Client: The target is quinol monooxygenase YgiN from Actinomycetes.

Target sequence: MAAINLIAVNEARPDTVAEVKAHLDEYAKHVLSMDGSERFEVYIDKEVPSRVVVIEQYRDEAAFAEHIADPENAVLNGKTGPLLESEVSLQFLV

Starting minibinder: PDFLGLLQKQRSELLDILAGAQQFSLIKTFTEAMIKLVDYVIEQVKPAEGKDDPAAEEYFAIMVDYTAFVIRTLRRLLREAQAQ

Predicted starting complex, target first:
Amino acid sequence: MAAINLIAVNEARPDTVAEVKAHLDEYAKHVLSMDGSERFEVYIDKEVPSRVVVIEQYRDEAAFAEHIADPENAVLNGKTGPLLESEVSLQFLV
Amino acid sequence: PDFLGLLQKQRSELLDILAGAQQFSLIKTFTEAMIKLVDYVIEQVKPAEGKDDPAAEEYFAIMVDYTAFVIRTLRRLLREAQAQ
Repeated sequence: MAAINLIAVNEARPDTVAEVKAHLDEYAKHVLSMDGSERFEVYIDKEVPSRVVVIEQYRDEAAFAEHIADPENAVLNGKTGPLLESEVSLQFLV
Repeated sequence: PDFLGLLQKQRSELLDILAGAQQFSLIKTFTEAMIKLVDYVIEQVKPAEGKDDPAAEEYFAIMVDYTAFVIRTLRRLLREAQAQ
């Protein structure tokens, strides 16, 4: 079974980047406690200081499905969404 | 706001995506997971109908907004996959 790799790009407003980072860091603890969640690493882009990038890896499609179906993931997106300039961009990688 | 109606409409949109995604394992699995979440939220909305509960309304609005975002993402992914 192939791992699921993706990045999530969060374009924060200049005045909200720290709050976005904090919400994602806290949520990372929850994600990494779930079976099959292998990476959830939160970075700020060195060249674009308001861009918060999350690197994610799940053991397989089933582990990814559990993450997506988790109501806490939806709650996190509700906390961060109003702080962003634009919709989160998801990019799946091979 | 009619959260039950909104969620039922979103569920129907996810079923349409699922029908088009049968050849694309990741998109199919992603869509199936979202239907499961939407069904969970629908079952929370039903007993809350008619009650004055601002916290519940905020939670349902969050779920509707999240589902809308995921639907837009799934449609993009499916469109890109079909263009290959």

Consultant: All structures and changes in binding discussed here come from prediction, not measurement.

Client: How does the candidate with Y40R in the binder's second helix compare with the start?

Consultant: It is predicted to be tolerated, with no real gain, so the starting design stays. Y40 rests against target P71, whereas arginine finds no steady partner. That ring-to-ring contact seems to contribute little.

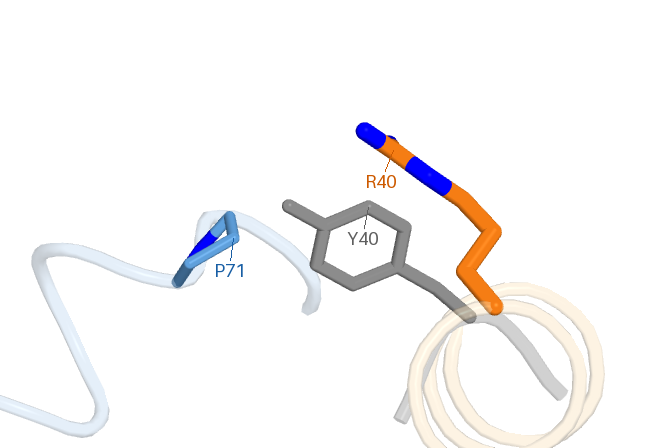
Y40R beside target P71, with the old side chain in gray, the new one in orange and target residues in blue. Dashes in these pictures mark polar contacts in a single prediction; the description keeps to bonds found in a majority of the models.

Client: What about A33W, on the same helix?

Consultant: The modelled interaction gets stronger, making this the best design so far. Alanine touches target A65 and I68, while tryptophan spreads across A65, E66 and A69. Binder M34 also picks up target A69, and binder Y66 picks up I68, although binder T29 loses its hydrogen bond to target E61. The target's small alanines probably leave room for a broad ring to cover the helix surface.

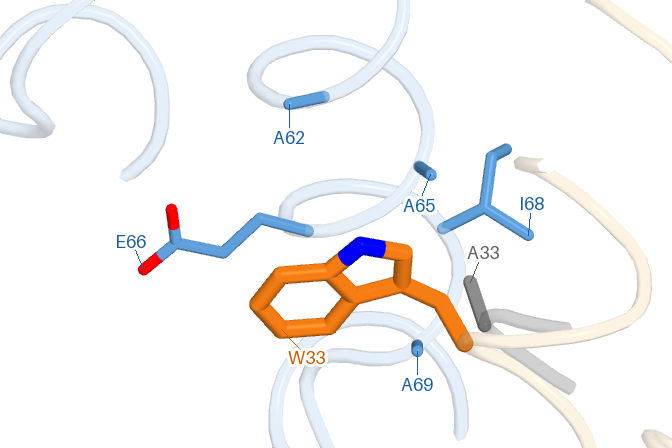
A33W with target A62, A65, E66, I68 and A69.

Client: With W33 in place, what does I62P do in the third helix?

Consultant: It is predicted to destabilize the complex severely, so I62 stays. Proline keeps the contact with target G78 and adds K79, but binder L26 loses its backbone hydrogen bond to target E61 and its packing against F64 and F92. Proline cannot donate a helical hydrogen bond, so it may distort the helix and shift how the binder sits.

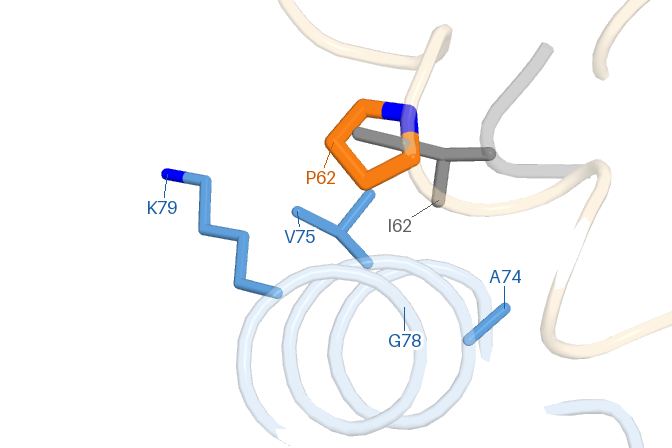
I62P with target A74, V75, G78 and K79.

Client: And T29L, back on the second helix?

Consultant: That candidate comes out far behind in the prediction and is dropped. Threonine touches target E61, and leucine reaches A65 as well. Yet binder L26 again loses its hydrogen bond to target E61 and its contacts with F64 and F92. The larger side chain may wedge this end of the interface open, costing more than it adds.

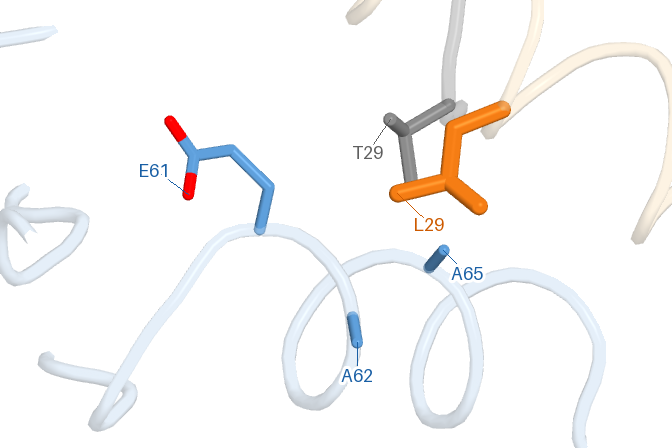
T29L with target E61, A62 and A65.

Client: How does L15E fare, in the first helix?

Consultant: The modelled interaction is essentially unchanged, and L15 is retained. Neither side chain has a steady contact with the target, which probably explains the indifference. Elsewhere, binder Y66 trades packing against target I68 for N73.

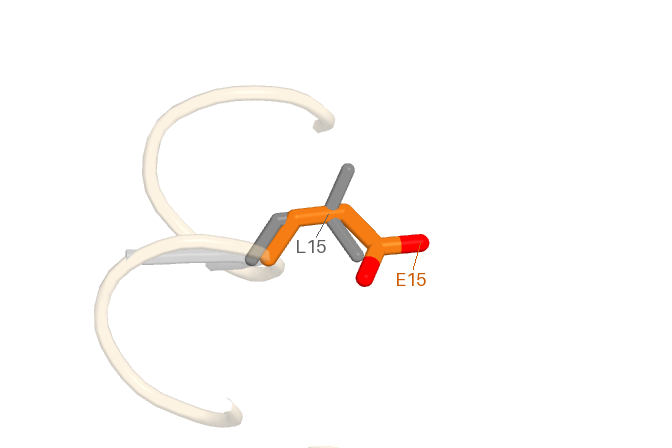
L15E, with no target residue near enough to be drawn.

Client: What happens with W33K?

Consultant: The modelled interaction gets much weaker, so tryptophan stays. Lysine touches the same target residues, A65, E66 and A69, and even forms a salt bridge with E66, while binder Y40 loses target P71. An exposed charge pair competes with water, and it probably cannot make up for the surface that a broad, rigid ring buries.

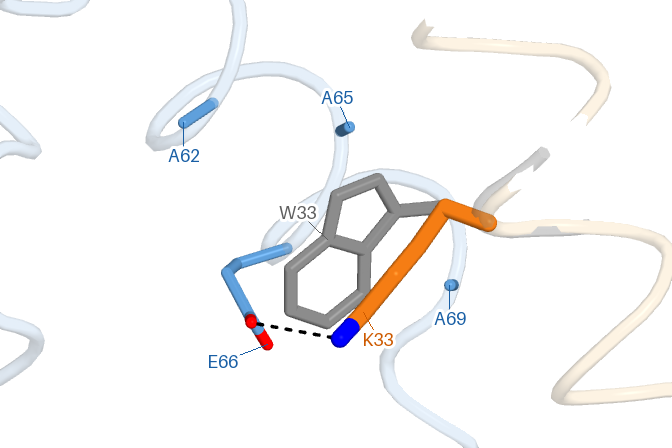
W33K with target A62, A65, E66 and A69.

Client: What does the mutation I62V do?

Consultant: It comes out level in the prediction and is not carried forward. Isoleucine lies against target G78, whereas valine, one carbon smaller, only grazes A74, V75 and G78. Snug packing here appears to be dispensable.

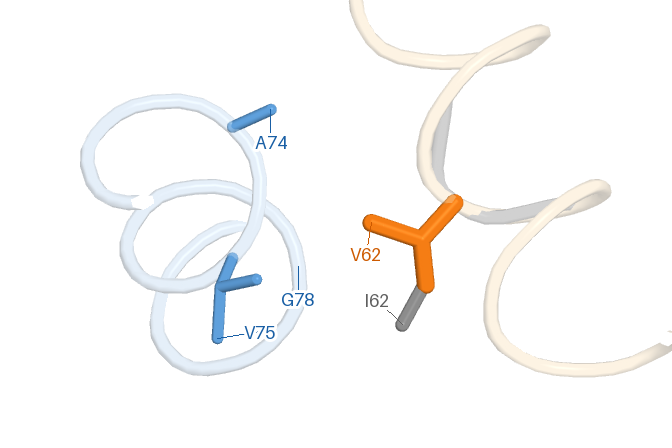
I62V with target A74, V75 and G78.

Client: And R72W, further along the third helix?

Consultant: It is predicted to be very damaging, so R72 remains. Arginine forms a salt bridge with target E87. Tryptophan lies against that glutamate but offers no positive charge, which suggests that charge pairing matters more here than covering surface.

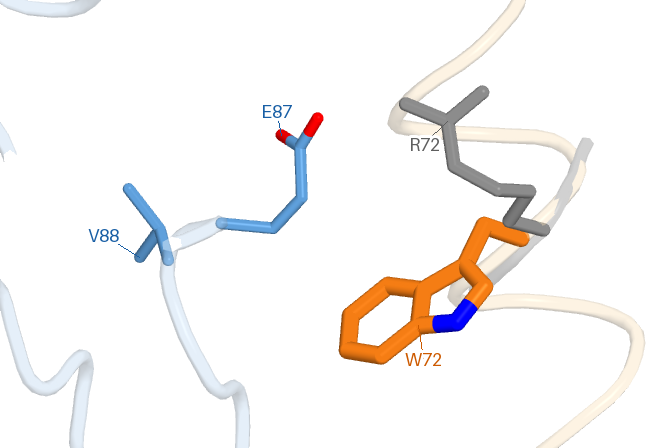
R72W with target E87 and V88.

Client: How about F30V, in the second helix?

Consultant: It is predicted to stabilize the complex, and joins A33W in the best design so far. Phenylalanine contacts target F64 and I68; valine keeps both and adds A65. Binder Y66, F69 and V70 also gain packing against target N73, L90 and I68, respectively. Removing the bulky ring may let both binder helices settle more closely onto the target.

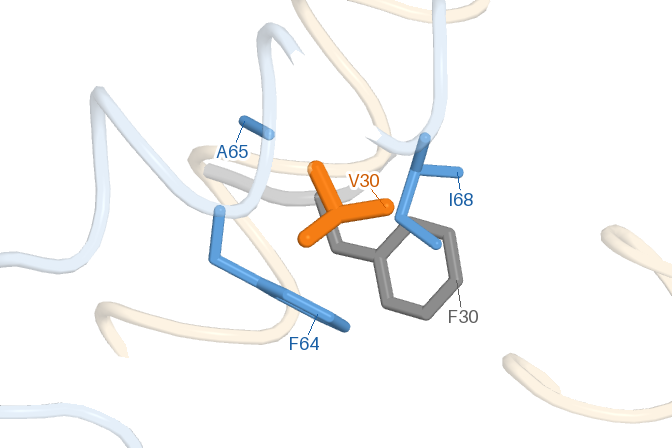
F30V with target F64, A65 and I68.

Client: Starting from that double mutant, what does I62M give?

Consultant: The mutation is predicted to be tolerated but no better, so isoleucine stays. Methionine touches target V75 as well as G78, while binder M63 loses target P71 and binder F69 loses L90. These changes may offset one another, or simply matter little.

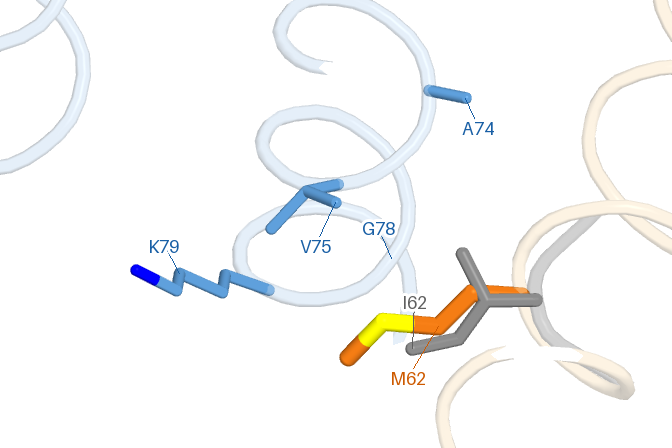
I62M with target A74, V75, G78 and K79.

Client: What about R72E?

Consultant: This candidate comes out behind in the prediction and is set aside. The salt bridge to target E87 disappears, the new glutamate has no steady partner, and binder F69 loses target L90. Like charges may repel, but the loss shared with R72W is the salt bridge, which is the simplest explanation for both.

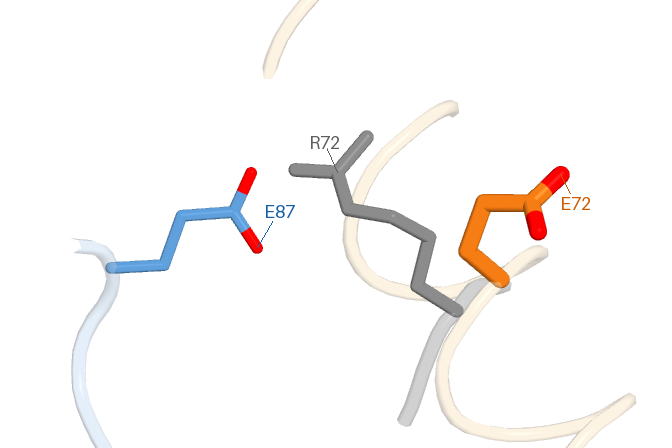
R72E with target E87.

Client: How does Y66M do, in the middle of the third helix?

Consultant: The modelled interaction gets far weaker, and tyrosine is kept. Y66 hydrogen-bonds to target N73 and the backbone of I68, and nestles against I68, N73, A74 and N77. Methionine retains only the A74 and N77 contacts. Binder V30 also loses target I68, and binder W33 loses A69. Tyrosine's pairing of a ring with a hydroxyl appears to anchor this region.

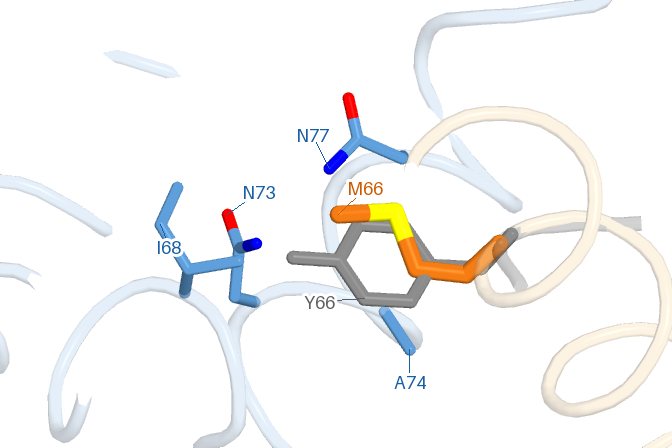
Y66M with target I68, N73, A74 and N77.

Client: And F69R, one turn along?

Consultant: It is predicted to destabilize the complex, so F69 stays. Phenylalanine sits against target E87, V88 and L90, while arginine merely brushes N77 and E87. Binder W33, Y66 and L77 also lose packing against target A69, N73 and F92, respectively. Despite the nearby glutamate, this spot seems to suit a hydrophobic side chain.

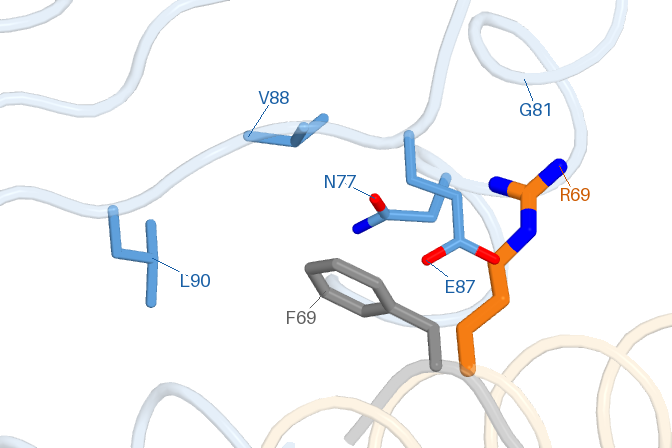
F69R with target N77, G81, E87, V88 and L90.

Client: What is the result for I62Y?

Consultant: It ties with the best design so far in the prediction and is not adopted. Tyrosine adds target V75 to the existing G78 contact. With valine and methionine also tolerated, size seems unimportant here, which supports the idea that proline's problem lies in the backbone.

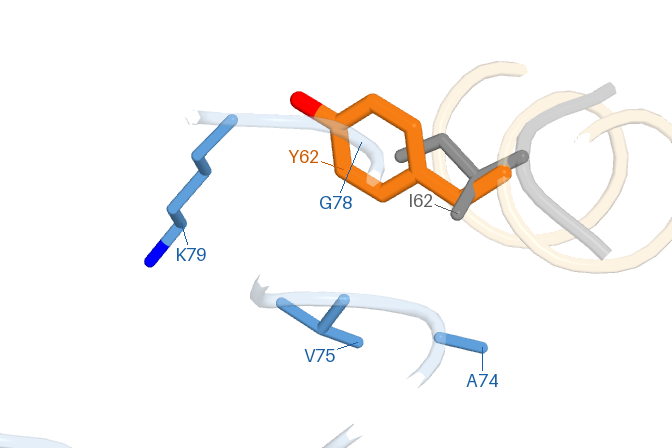
I62Y with target A74, V75, G78 and K79.

Client: What does V30T change?

Consultant: The modelled interaction holds about steady, and valine remains. Of valine's target partners, F64, A65 and I68, threonine keeps only I68, and binder T29 loses target E61. The contacts alone do not explain the tie. Since both residues are small and similarly branched, compact size may count for more than these particular contacts.

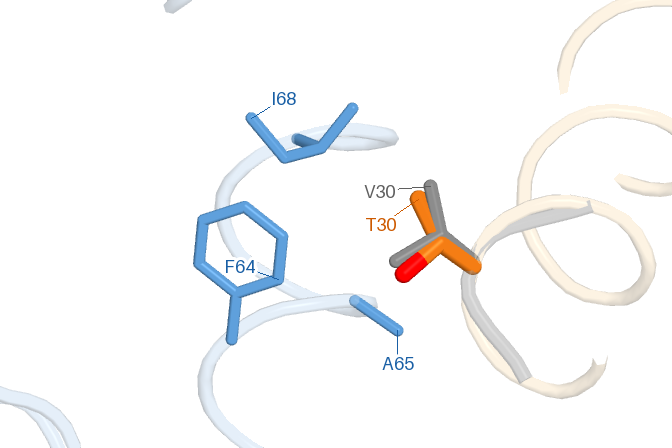
V30T with target F64, A65 and I68.

Client: How does the candidate with Y66R compare?

Consultant: It falls far behind in the prediction, so Y66 stays. Arginine preserves the hydrogen bond to target N73 and the contacts with A74 and N77. Like methionine, it loses the bond to the target's I68 backbone and the packing against I68 and N73. Bonding to N73 is apparently not enough to replace tyrosine's fit.

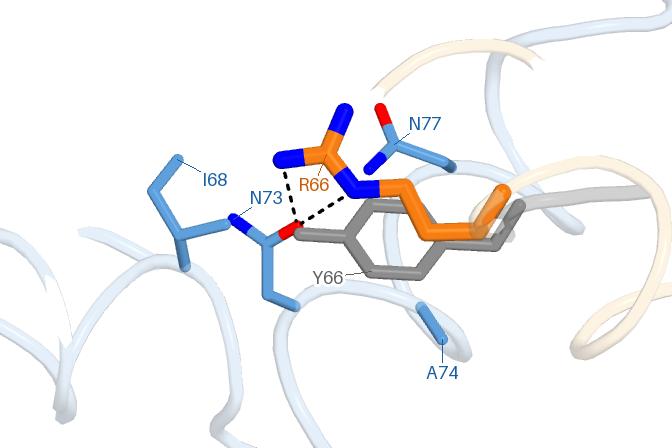
Y66R with target I68, N73, A74 and N77.

Client: Which design is best overall?

Consultant: The one carrying A33W+F30V, which comes out far ahead of the start in the prediction and has a confidently modelled interface.

Its sequence: PDFLGLLQKQRSELLDILAGAQQFSLIKTVTEWMIKLVDYVIEQVKPAEGKDDPAAEEYFAIMVDYTAFVIRTLRRLLREAQAQ

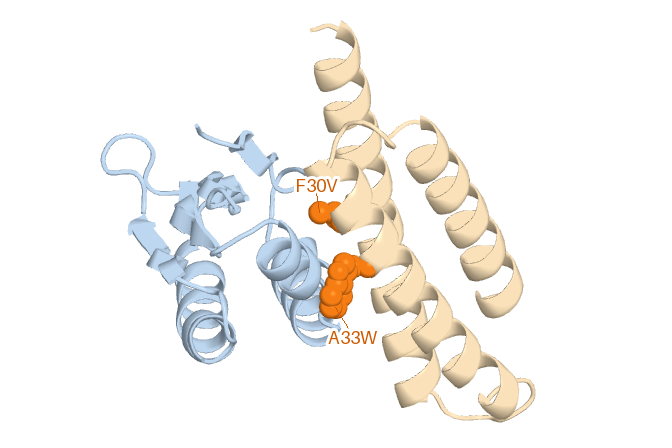
The whole final complex, with the target in pale blue, the binder in pale orange and the side chains of A33W+F30V as orange spheres.

Client: So what does this target want from a binder?

Consultant: The predictions favor two helices covering the target's helical surface from E61 to G78 and reaching E87, V88, L90 and F92. On the binder's third helix, they favor tyrosine at 66 for packing and hydrogen bonds to target I68 and N73, a hydrophobic ring at 69, and arginine at 72 to pair with target E87. On the second helix, they favor a broad aromatic at 33 over target A65 and A69, and a compact valine or threonine at 30. Binder L26 is never varied, but its contacts with target E61, F64 and F92 look worth preserving.

Binder positions 15, 40 and 62 appear more forgiving. The predictions argue against proline at 62, leucine at 29, lysine at 33, arginine at 69, and giving up either the tyrosine at 66 or the salt bridge at 72.